# Editing a minibinder against a Lentilactobacillus VOC domain-containing protein

The target was a VOC domain-containing protein from Lentilactobacillus.

Target sequence: MNIREIEALNLPVSNLQASLRFYHEVFDLPILELADDVKAARLAKQLLIFSPQEVVNPIEFSVVAKDSVAALESHLANYGVDIKQPAHTVKVMGRDATAIVVADLDDNLITINTYAQKG

Starting binder: SNVLPVSDEMVDAVVKMIEDGKTYYAIRNYVKKQAEKQLGEPYSAESMRLYMPKIFERVAKEHPGADIKKYEKHYKENQ

Here is the predicted structure of the unmutated complex.
């Protein structure tokens, strides 16, 4: 077996159009249409595939942001994003990250990890 | 889902946030937190989808000077 990387994540949502707007506007992700009218957001080389559900069982996932922590905080505040855990230090694979945990419209949790950059 | 009644206090708070130029998501977060405080339990996305239009309908009726046009795509789209 030769599994390499995650290709896509199925993201459960209760209102497709509201979630497409949220991820496009808040996370600045391009929206794509796949076969059979399936909608996705492009997250770097991966896809977030929106899965409409009548009852959402929320998921949790982590992303890496290249923004400064201050710029990220300002952006999240300006958009009124639901911040579940403010900036805090965590270790990821032995490296220090600053993590902010946010929720989407269906309480899916996104941990946004920022790593120290050259000044 | 069982939608909470819209209080006068809620309408006044939302009008204030509109006047302060808050985003839809900021208003939604406020409303959700107040609903959860009143219930003592989580307030679902489905309940919020039903609750937000009821609040904005009262704002439109009772505060016609409030500029709600920029929010209509959000709370009407959720129908």
């Amino acid at each position: 077996m030769n599994i390499r990387e995650i290709e896509a994540l199925n993201l459960p949502v209760s209102n497709l159009q509201a979630s497409l707007r949220f991820y496009h506007e808040v996370f600045d992700l391009p929206i794509l249409e796949l076969a059979d009218d399936v909608k996705a957001a492009r997250l770097a080389k991966q896809l977030l595939i929106f899965s409409p559900q009548e009852v959402v069982n929320p998921i949790e996932f982590s992303v890496v942001a290249k923004d400064s922590v201050a710029a990220l905080e300002s952006h999240l505040a300006n958009y009124g994003v639901d911040i579940k855990q403010p900036a805090h230090t965590v270790k990821v694979m032995g490296r220090d990250a600053t993590a902010i945990v946010v929720a989407d419209l269906d309480d899916n949790l996104i941990t946004i990890n920022t790593y120290a950059q050259k000044g | 889902s069982n939608v909470l009644p819209v209080s006068d206090e809620m309408v006044d708070a939302v009008v204030k946030m509109i006047e302060d130029g808050k985003t839809y998501y900021a208003i939604r977060n406020y409303v959700k937190k107040q609903a959860e405080k009143q219930l003592g339990e989580p307030y679902s996305a489905e309940s919020m989808r039903l609750y937000m239009p009821k609040i904005f309908e009262r704002v439109a009726k009772e505060h016609p000077g409030a500029d709600i046009k920029k929010y209509e795509k959000h709370y009407k789209e959720n129908q």

All structures and binding outcomes below were computed, and none was measured.

## Mutant 1

Carrying Asn29Leu + Arg49His, the binder was predicted to bind more strongly than the starting design. In helix 2, Leu29 gave up asparagine's hydrogen bond to the target's Gly80 backbone but still lay against Asp82. In helix 3, His49 settled against target Asn15, which arginine had only grazed. Better packing may have outweighed the lost bond, though either edit could have been responsible. This mutant became the template, the design receiving further edits.

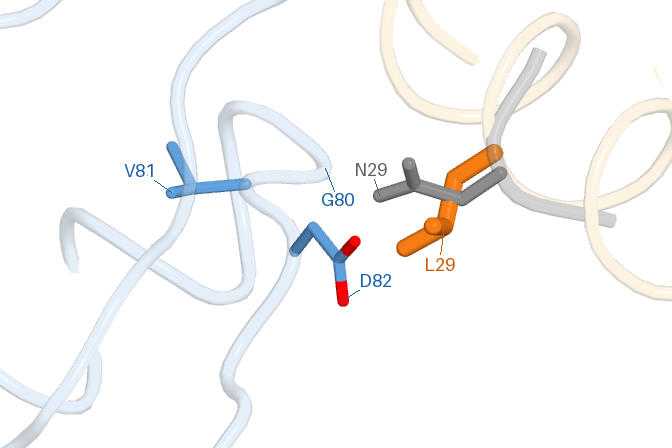
Asn29Leu beside target Gly80, Val81 and Asp82, with the old side chain gray, the new one orange and target residues blue. The close-ups each come from a single predicted structure, whose polar contacts are dashed; the text follows the consensus of the predictions, so the two can differ.

## Mutant 2

For Met10Leu + Glu46Thr + Glu77Asp, the model indicated improved binding. Loop residue Asp77 formed a salt bridge with target Arg21, whereas the template's Glu77 had no lasting contact, so the shorter side chain perhaps placed its charge better. Position 10 stayed off the interface, and position 46 still only brushed target Ser14 and Glu54. All three edits were kept.

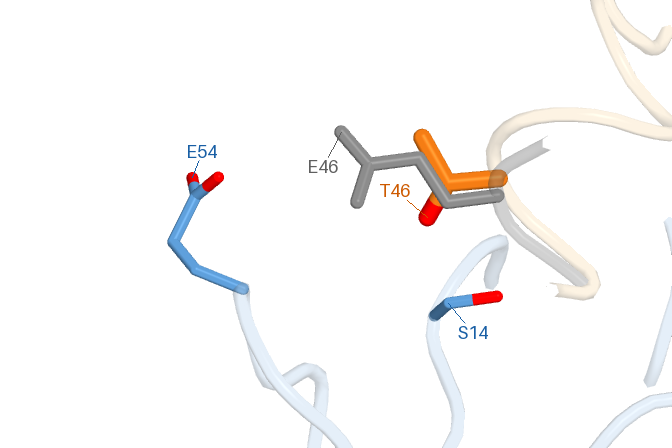
Glu46Thr near target Ser14 and Glu54.

## Mutant 3

Swapped into the template, Tyr25Val + Arg28Ala + Leu29Phe + Lys33Arg severely impaired predicted binding and was discarded. No reliable complex emerged. In the template's helix 2, Tyr25 had nestled against target Phe22, Val26 and Leu105 and hydrogen-bonded to Glu25 and the Phe22 backbone, while binder Arg28 bonded to the Leu105 backbone. Small, nonpolar valine and alanine probably could not replace them.

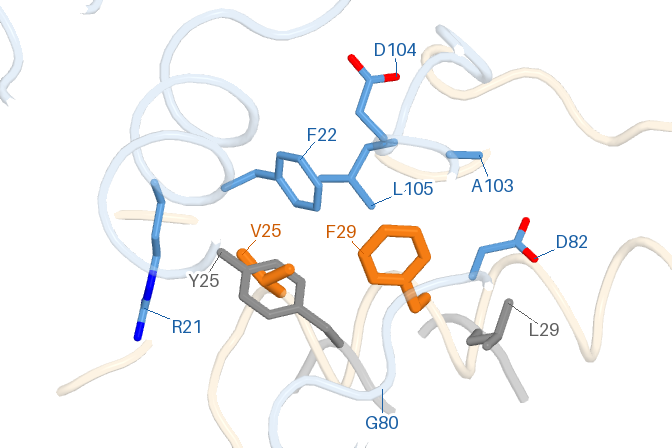
Tyr25Val + Leu29Phe with target Phe22, Gly80, Asp82 and Leu105.

## Mutant 4

With Asp20Glu + Ser44Pro + His74Gln + Asn78Ala, the binder was expected to bind about as well as the template, which was retained. Gln74 in helix 4 preserved histidine's packing against target Arg21, and the other edited positions made little or no contact. Binder Lys73 lost its salt bridge to target Glu25, suggesting that this pairing was dispensable.

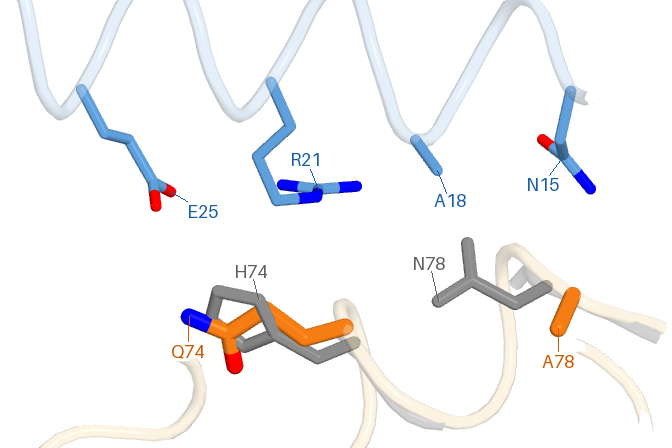
His74Gln + Asn78Ala near target Asn15, Ala18, Arg21 and Glu25.

## Mutant 5

Modelling Ala26Ile + Leu29Phe + Lys73Ser + Asp77Ser gave greatly impaired binding, so the template stood. The binder could not be placed with confidence. The serines removed the charges that had paired with target Glu25 and Arg21, and branched Ile26 may have crowded target Tyr79 and Gly80.

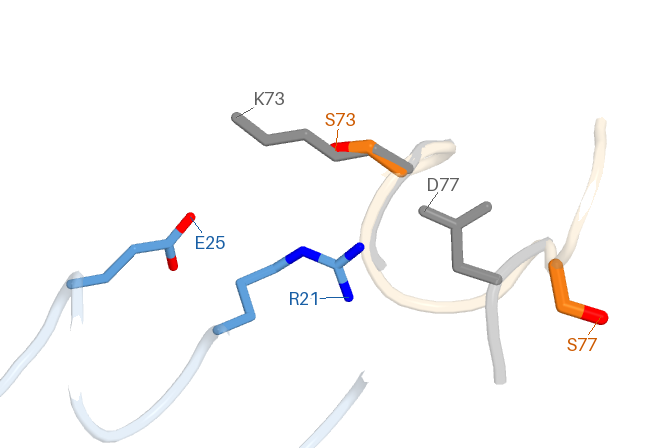
Lys73Ser + Asp77Ser laid onto the template's pose, near target Arg21 and Glu25.

## Mutant 6

Introducing Thr23Ser + Leu29Asn + His49Arg sharply weakened predicted binding, and the edits were dropped. Loop residue Ser23 kept threonine's contacts with target Tyr79, Asn29 regained its bond to target Gly80, and Arg49 lay against target Asn15. However, binder Tyr25 lost its bond to the Phe22 backbone. The result supported the value of the Leu29 and His49 pair, although the edit at 23 may have contributed.

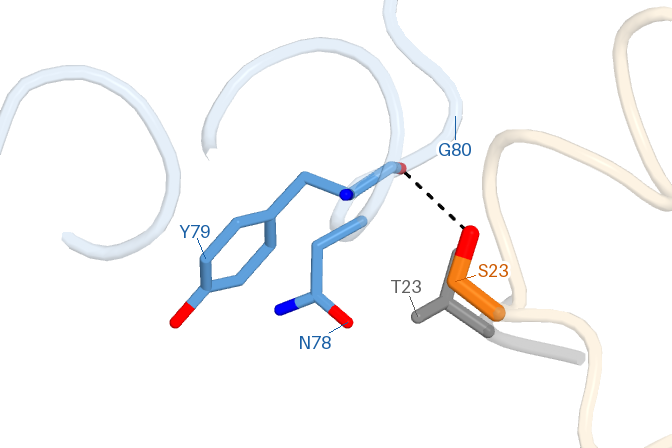
Thr23Ser beside target Asn78, Tyr79 and Gly80.

## Mutant 7

Carrying Asp12Ala + Glu19Lys + Ser44Pro + Ser47Leu, the binder was predicted to bind more strongly and became the template. None of these positions, in helix 1, a loop and helix 3, steadily touched the target before or after. Binder Asp77 gained packing against target Gln17 and Ala18, hinting at an indirect effect, but the contacts did not reveal which edit mattered.

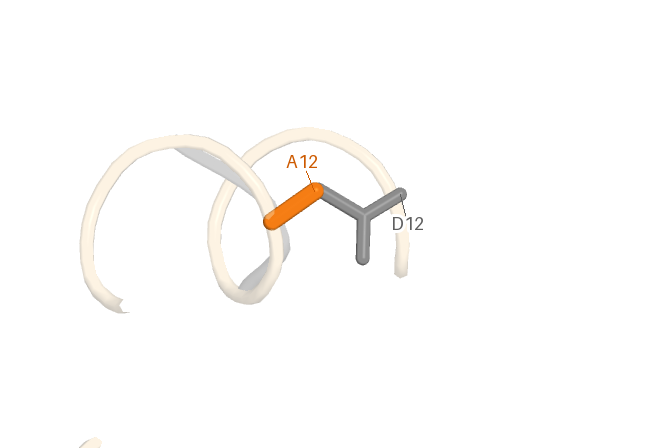
Asp12Ala, with no target residue close enough to draw.

## Mutant 8

The model's verdict on Tyr25Trp + Leu29His + Asn78Leu was impaired binding, and the template stayed. Trp25 reached additional target residues, Arg21 and Tyr79, but lost the bond to the Phe22 backbone. His29 added packing against target Gly80, binder Ala26 gained a backbone bond with Tyr79, and Leu78 remained peripheral. Meanwhile, binder Arg28 lost its bond to Leu105, and Asp77 its packing against Gln17 and Ala18. The bulkier rings may have shifted the binder.

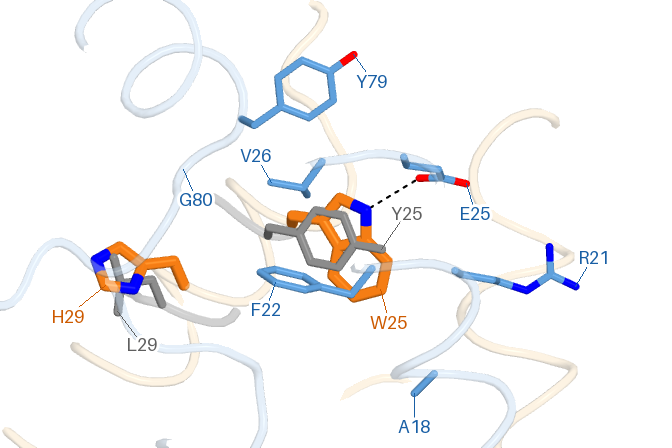
Tyr25Trp + Leu29His among target Arg21, Phe22, Glu25, Tyr79 and Gly80.

## Mutant 9

Placed in the template, Ala26Leu + Leu29Tyr greatly reduced computed binding and was not kept. Leu26 pressed against target Gly80, which alanine had only skimmed, while Tyr29 stayed on Asp82. Binder Thr23 lost its packing against Tyr79, and Tyr25 its bond to target Glu25, as though the added bulk had pried neighboring contacts apart.

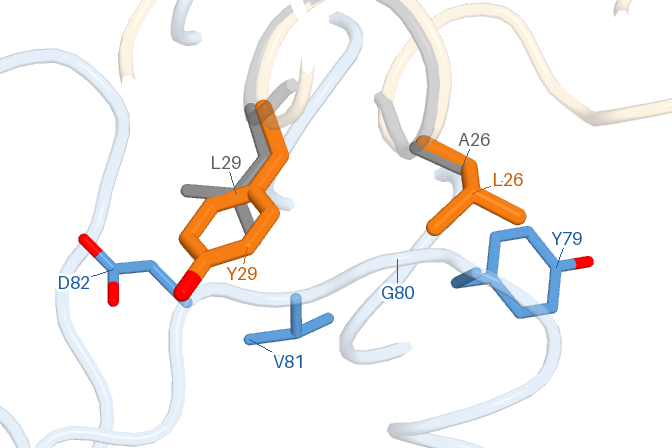
Ala26Leu + Leu29Tyr beside target Tyr79, Gly80, Val81 and Asp82.

## Mutant 10

With Val14Ala + Ala60Ile + Asn78Ala, predicted affinity was about that of the template, which remained in place. Positions 14 and 60 lay off the interface, and Ala78, like asparagine, scarcely reached target Asn15. A new backbone hydrogen bond between binder Asp77 and Asn15 brought no evident net benefit.

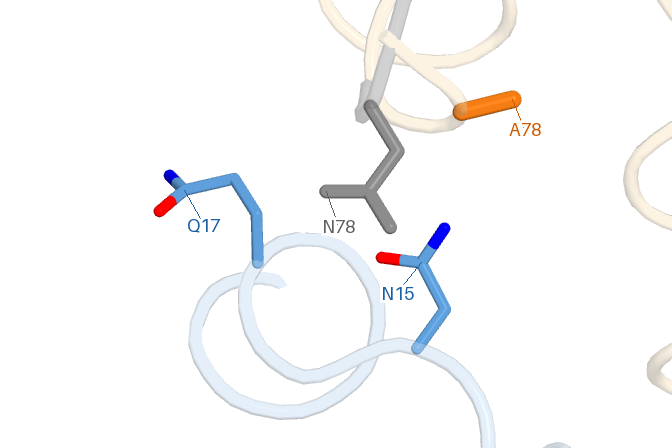
Asn78Ala near target Asn15 and Gln17.

## Mutant 11

For Arg28Lys + Lys32Glu + Asp77Leu, the model returned far poorer binding, and the edits were rejected. It found no dependable binding arrangement. Lys32 and Asp77 had formed salt bridges with target Asp107 and Arg21, respectively. Reversing one charge and removing the other probably broke both, and Lys28 may not have reproduced arginine's hold on target Leu105.

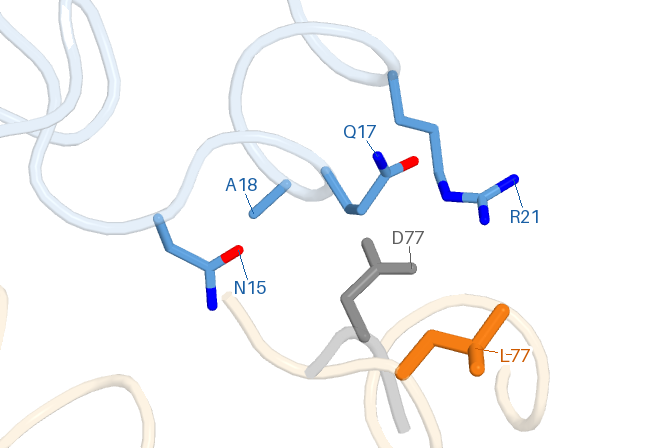
Asp77Leu laid onto the template's pose, near target Gln17, Ala18 and Arg21.

## Mutant 12

Swapping in Tyr25Ser + Ala26Lys + Lys32Leu + Asp77Glu severely impaired predicted binding, leaving the template unchanged. The binder's placement became uncertain. Serine was presumably too small to cover the target's Phe22, Val26 and Leu105, and Leu32 had no charge to pair with Asp107. The longer side chains at 26 and 77 may also have fitted poorly.

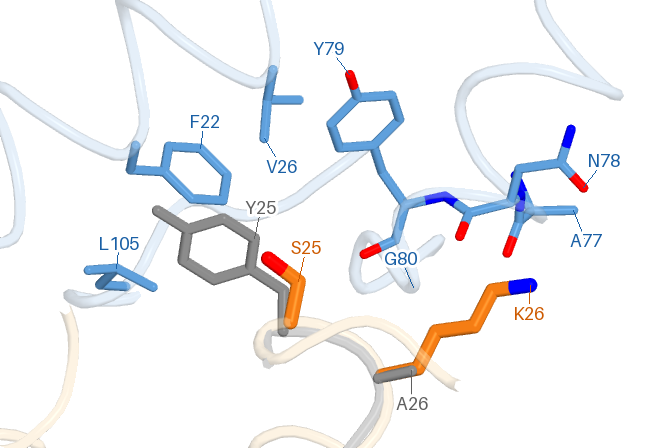
Tyr25Ser + Ala26Lys laid onto the template's pose, near target Phe22, Val26, Tyr79 and Leu105.

## Mutant 13

Carrying His49Asn + His74Tyr, the binder was expected to bind much like the template and did not replace it. Asn49 traded packing against target Asn15 for a hydrogen bond to Ser14. Tyr74, another polar ring, maintained histidine's contact with target Arg21 and bond to Glu25, adding packing there. Gains and losses apparently balanced.

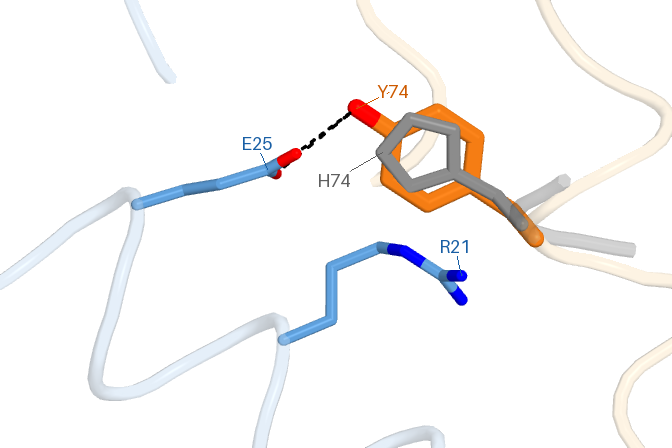
His74Tyr beside target Arg21 and Glu25.

## Mutant 14

The computed result for Tyr25Leu + Lys73Met was much weaker binding, so neither edit was kept. Leu25 touched only target Phe22, losing Val26, Leu105 and tyrosine's hydrogen bonds. Binder His74 also lost its bond to target Glu25. Because Met73 still rested against target Arg21, position 25 was the likelier cause, suggesting that hydrophobicity alone was insufficient there.

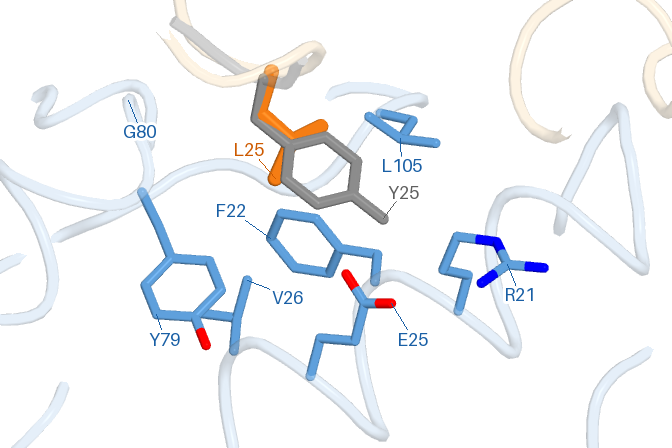
Tyr25Leu among target Phe22, Glu25, Val26 and Leu105.

## Mutant 15

Added to the template, Ala26His + Leu29Asn + Thr46Leu + His74Glu greatly impaired modelled binding and was discarded. His26 and Asn29 hydrogen-bonded to the target backbone at Ala77 and Gly80, and Leu46 stayed marginal. However, Glu74 brought a negative charge close to target Glu25, which lost its bonds to binder positions 74 and 25. Repulsion, perhaps with crowding at 26, plausibly outweighed the new bonds.

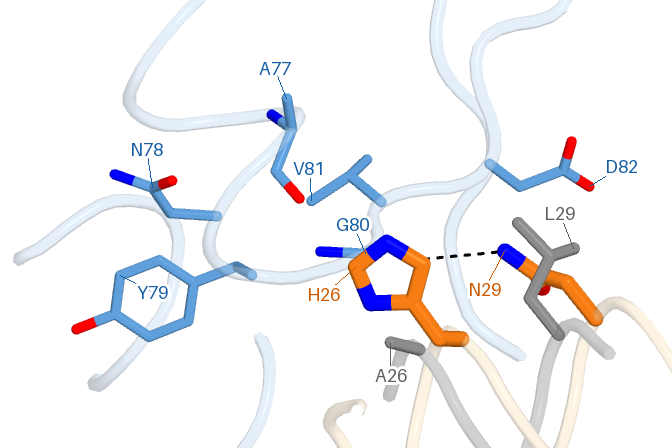
Ala26His + Leu29Asn near target Ala77, Tyr79, Gly80 and Asp82.

## Mutant 16

With Tyr25Trp + Lys32Ala + His49Ser + Lys73Tyr, the binder was predicted to be far weaker than the template, which stood. No trustworthy complex was obtained. Trp25 had still allowed a defined complex in mutant 8, so the other edits probably contributed, perhaps through loss of the Lys32 salt bridge to target Asp107.

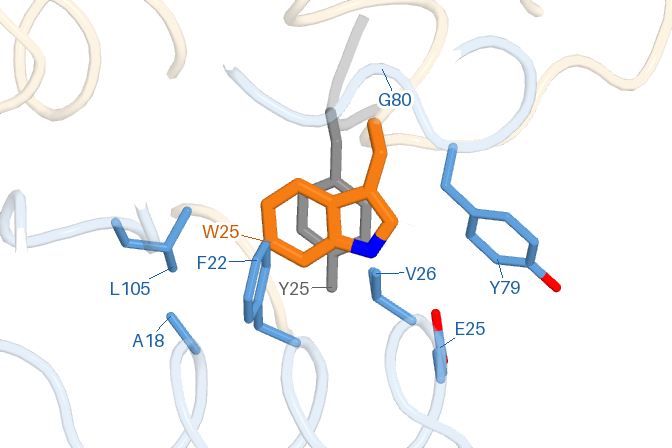
Tyr25Trp with target Phe22, Glu25, Val26, Tyr79 and Leu105.

## Mutant 17

Modelling Ala26Glu + Leu29Phe + Lys32Phe + His74Leu indicated severely impaired binding, and the edits were dropped. The binding geometry was unresolved. Nonpolar Phe32 and Leu74 could not supply the earlier polar links to target Asp107 and Glu25, and the added bulk at 26 and 29 may have crowded the target's Gly80 loop.

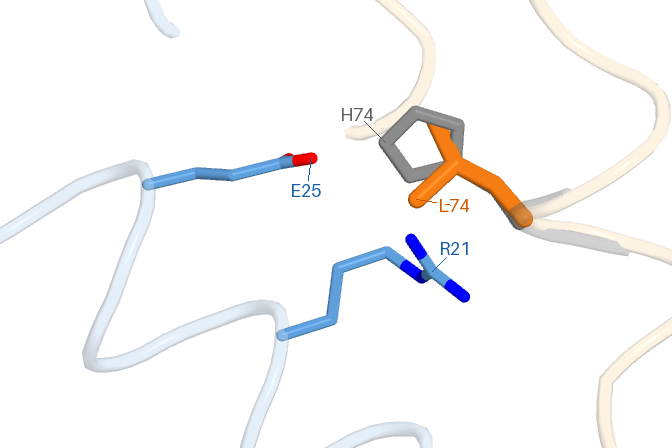
His74Leu laid onto the template's pose, near target Arg21 and Glu25.

## The final design

Mutant 7 was the best design, with a confidently modelled interface and far better predicted binding than the start. It combined the edits of mutants 1, 2 and 7.

Final sequence: SNVLPVSDELVAAVVKMIKDGKTYYAIRLYVKKQAEKQLGEPYPATLMHLYMPKIFERVAKEHPGADIKKYEKHYKDNQ

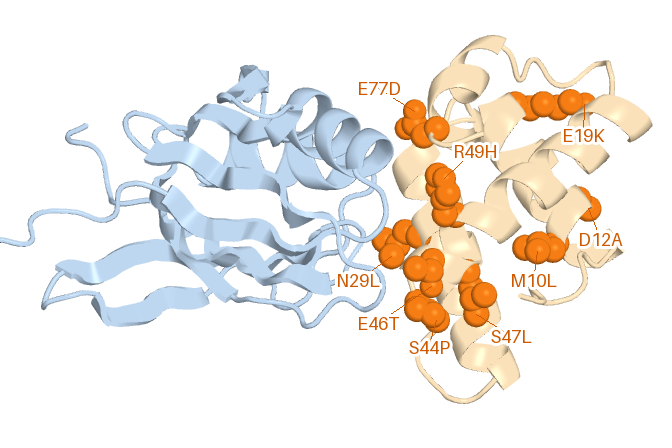
The final complex, with the target pale blue, the binder pale orange and side chains differing from the start as orange spheres.

## What the target wanted from a binder

The predictions favored an interface centered on binder Tyr25, whose ring covered target Phe22, Val26 and Leu105 while its polar tip offered hydrogen bonding. Around it, Thr23 and Arg28 bonded to the target backbone at Tyr79 and Leu105, and Leu29, Ala45 and His49 rested against target Asp82, Asp106 and Asn15. The favored charges were positive at binder 32, facing Asp107, and negative at 77, where a short aspartate met Arg21. Position 74 tolerated polar histidine, glutamine or tyrosine.

Predicted binding fell in mutants that replaced Tyr25, Arg28, Lys32 or Asp77, enlarged Ala26, put asparagine or a ring at 29, or set an acid at 74 beside target Glu25. Every mutant combined several edits, so these preferences remained inferences. Overall, the predictions favored matched charges and a snug fit around Tyr25 over extra bulk or extra hydrogen bonds.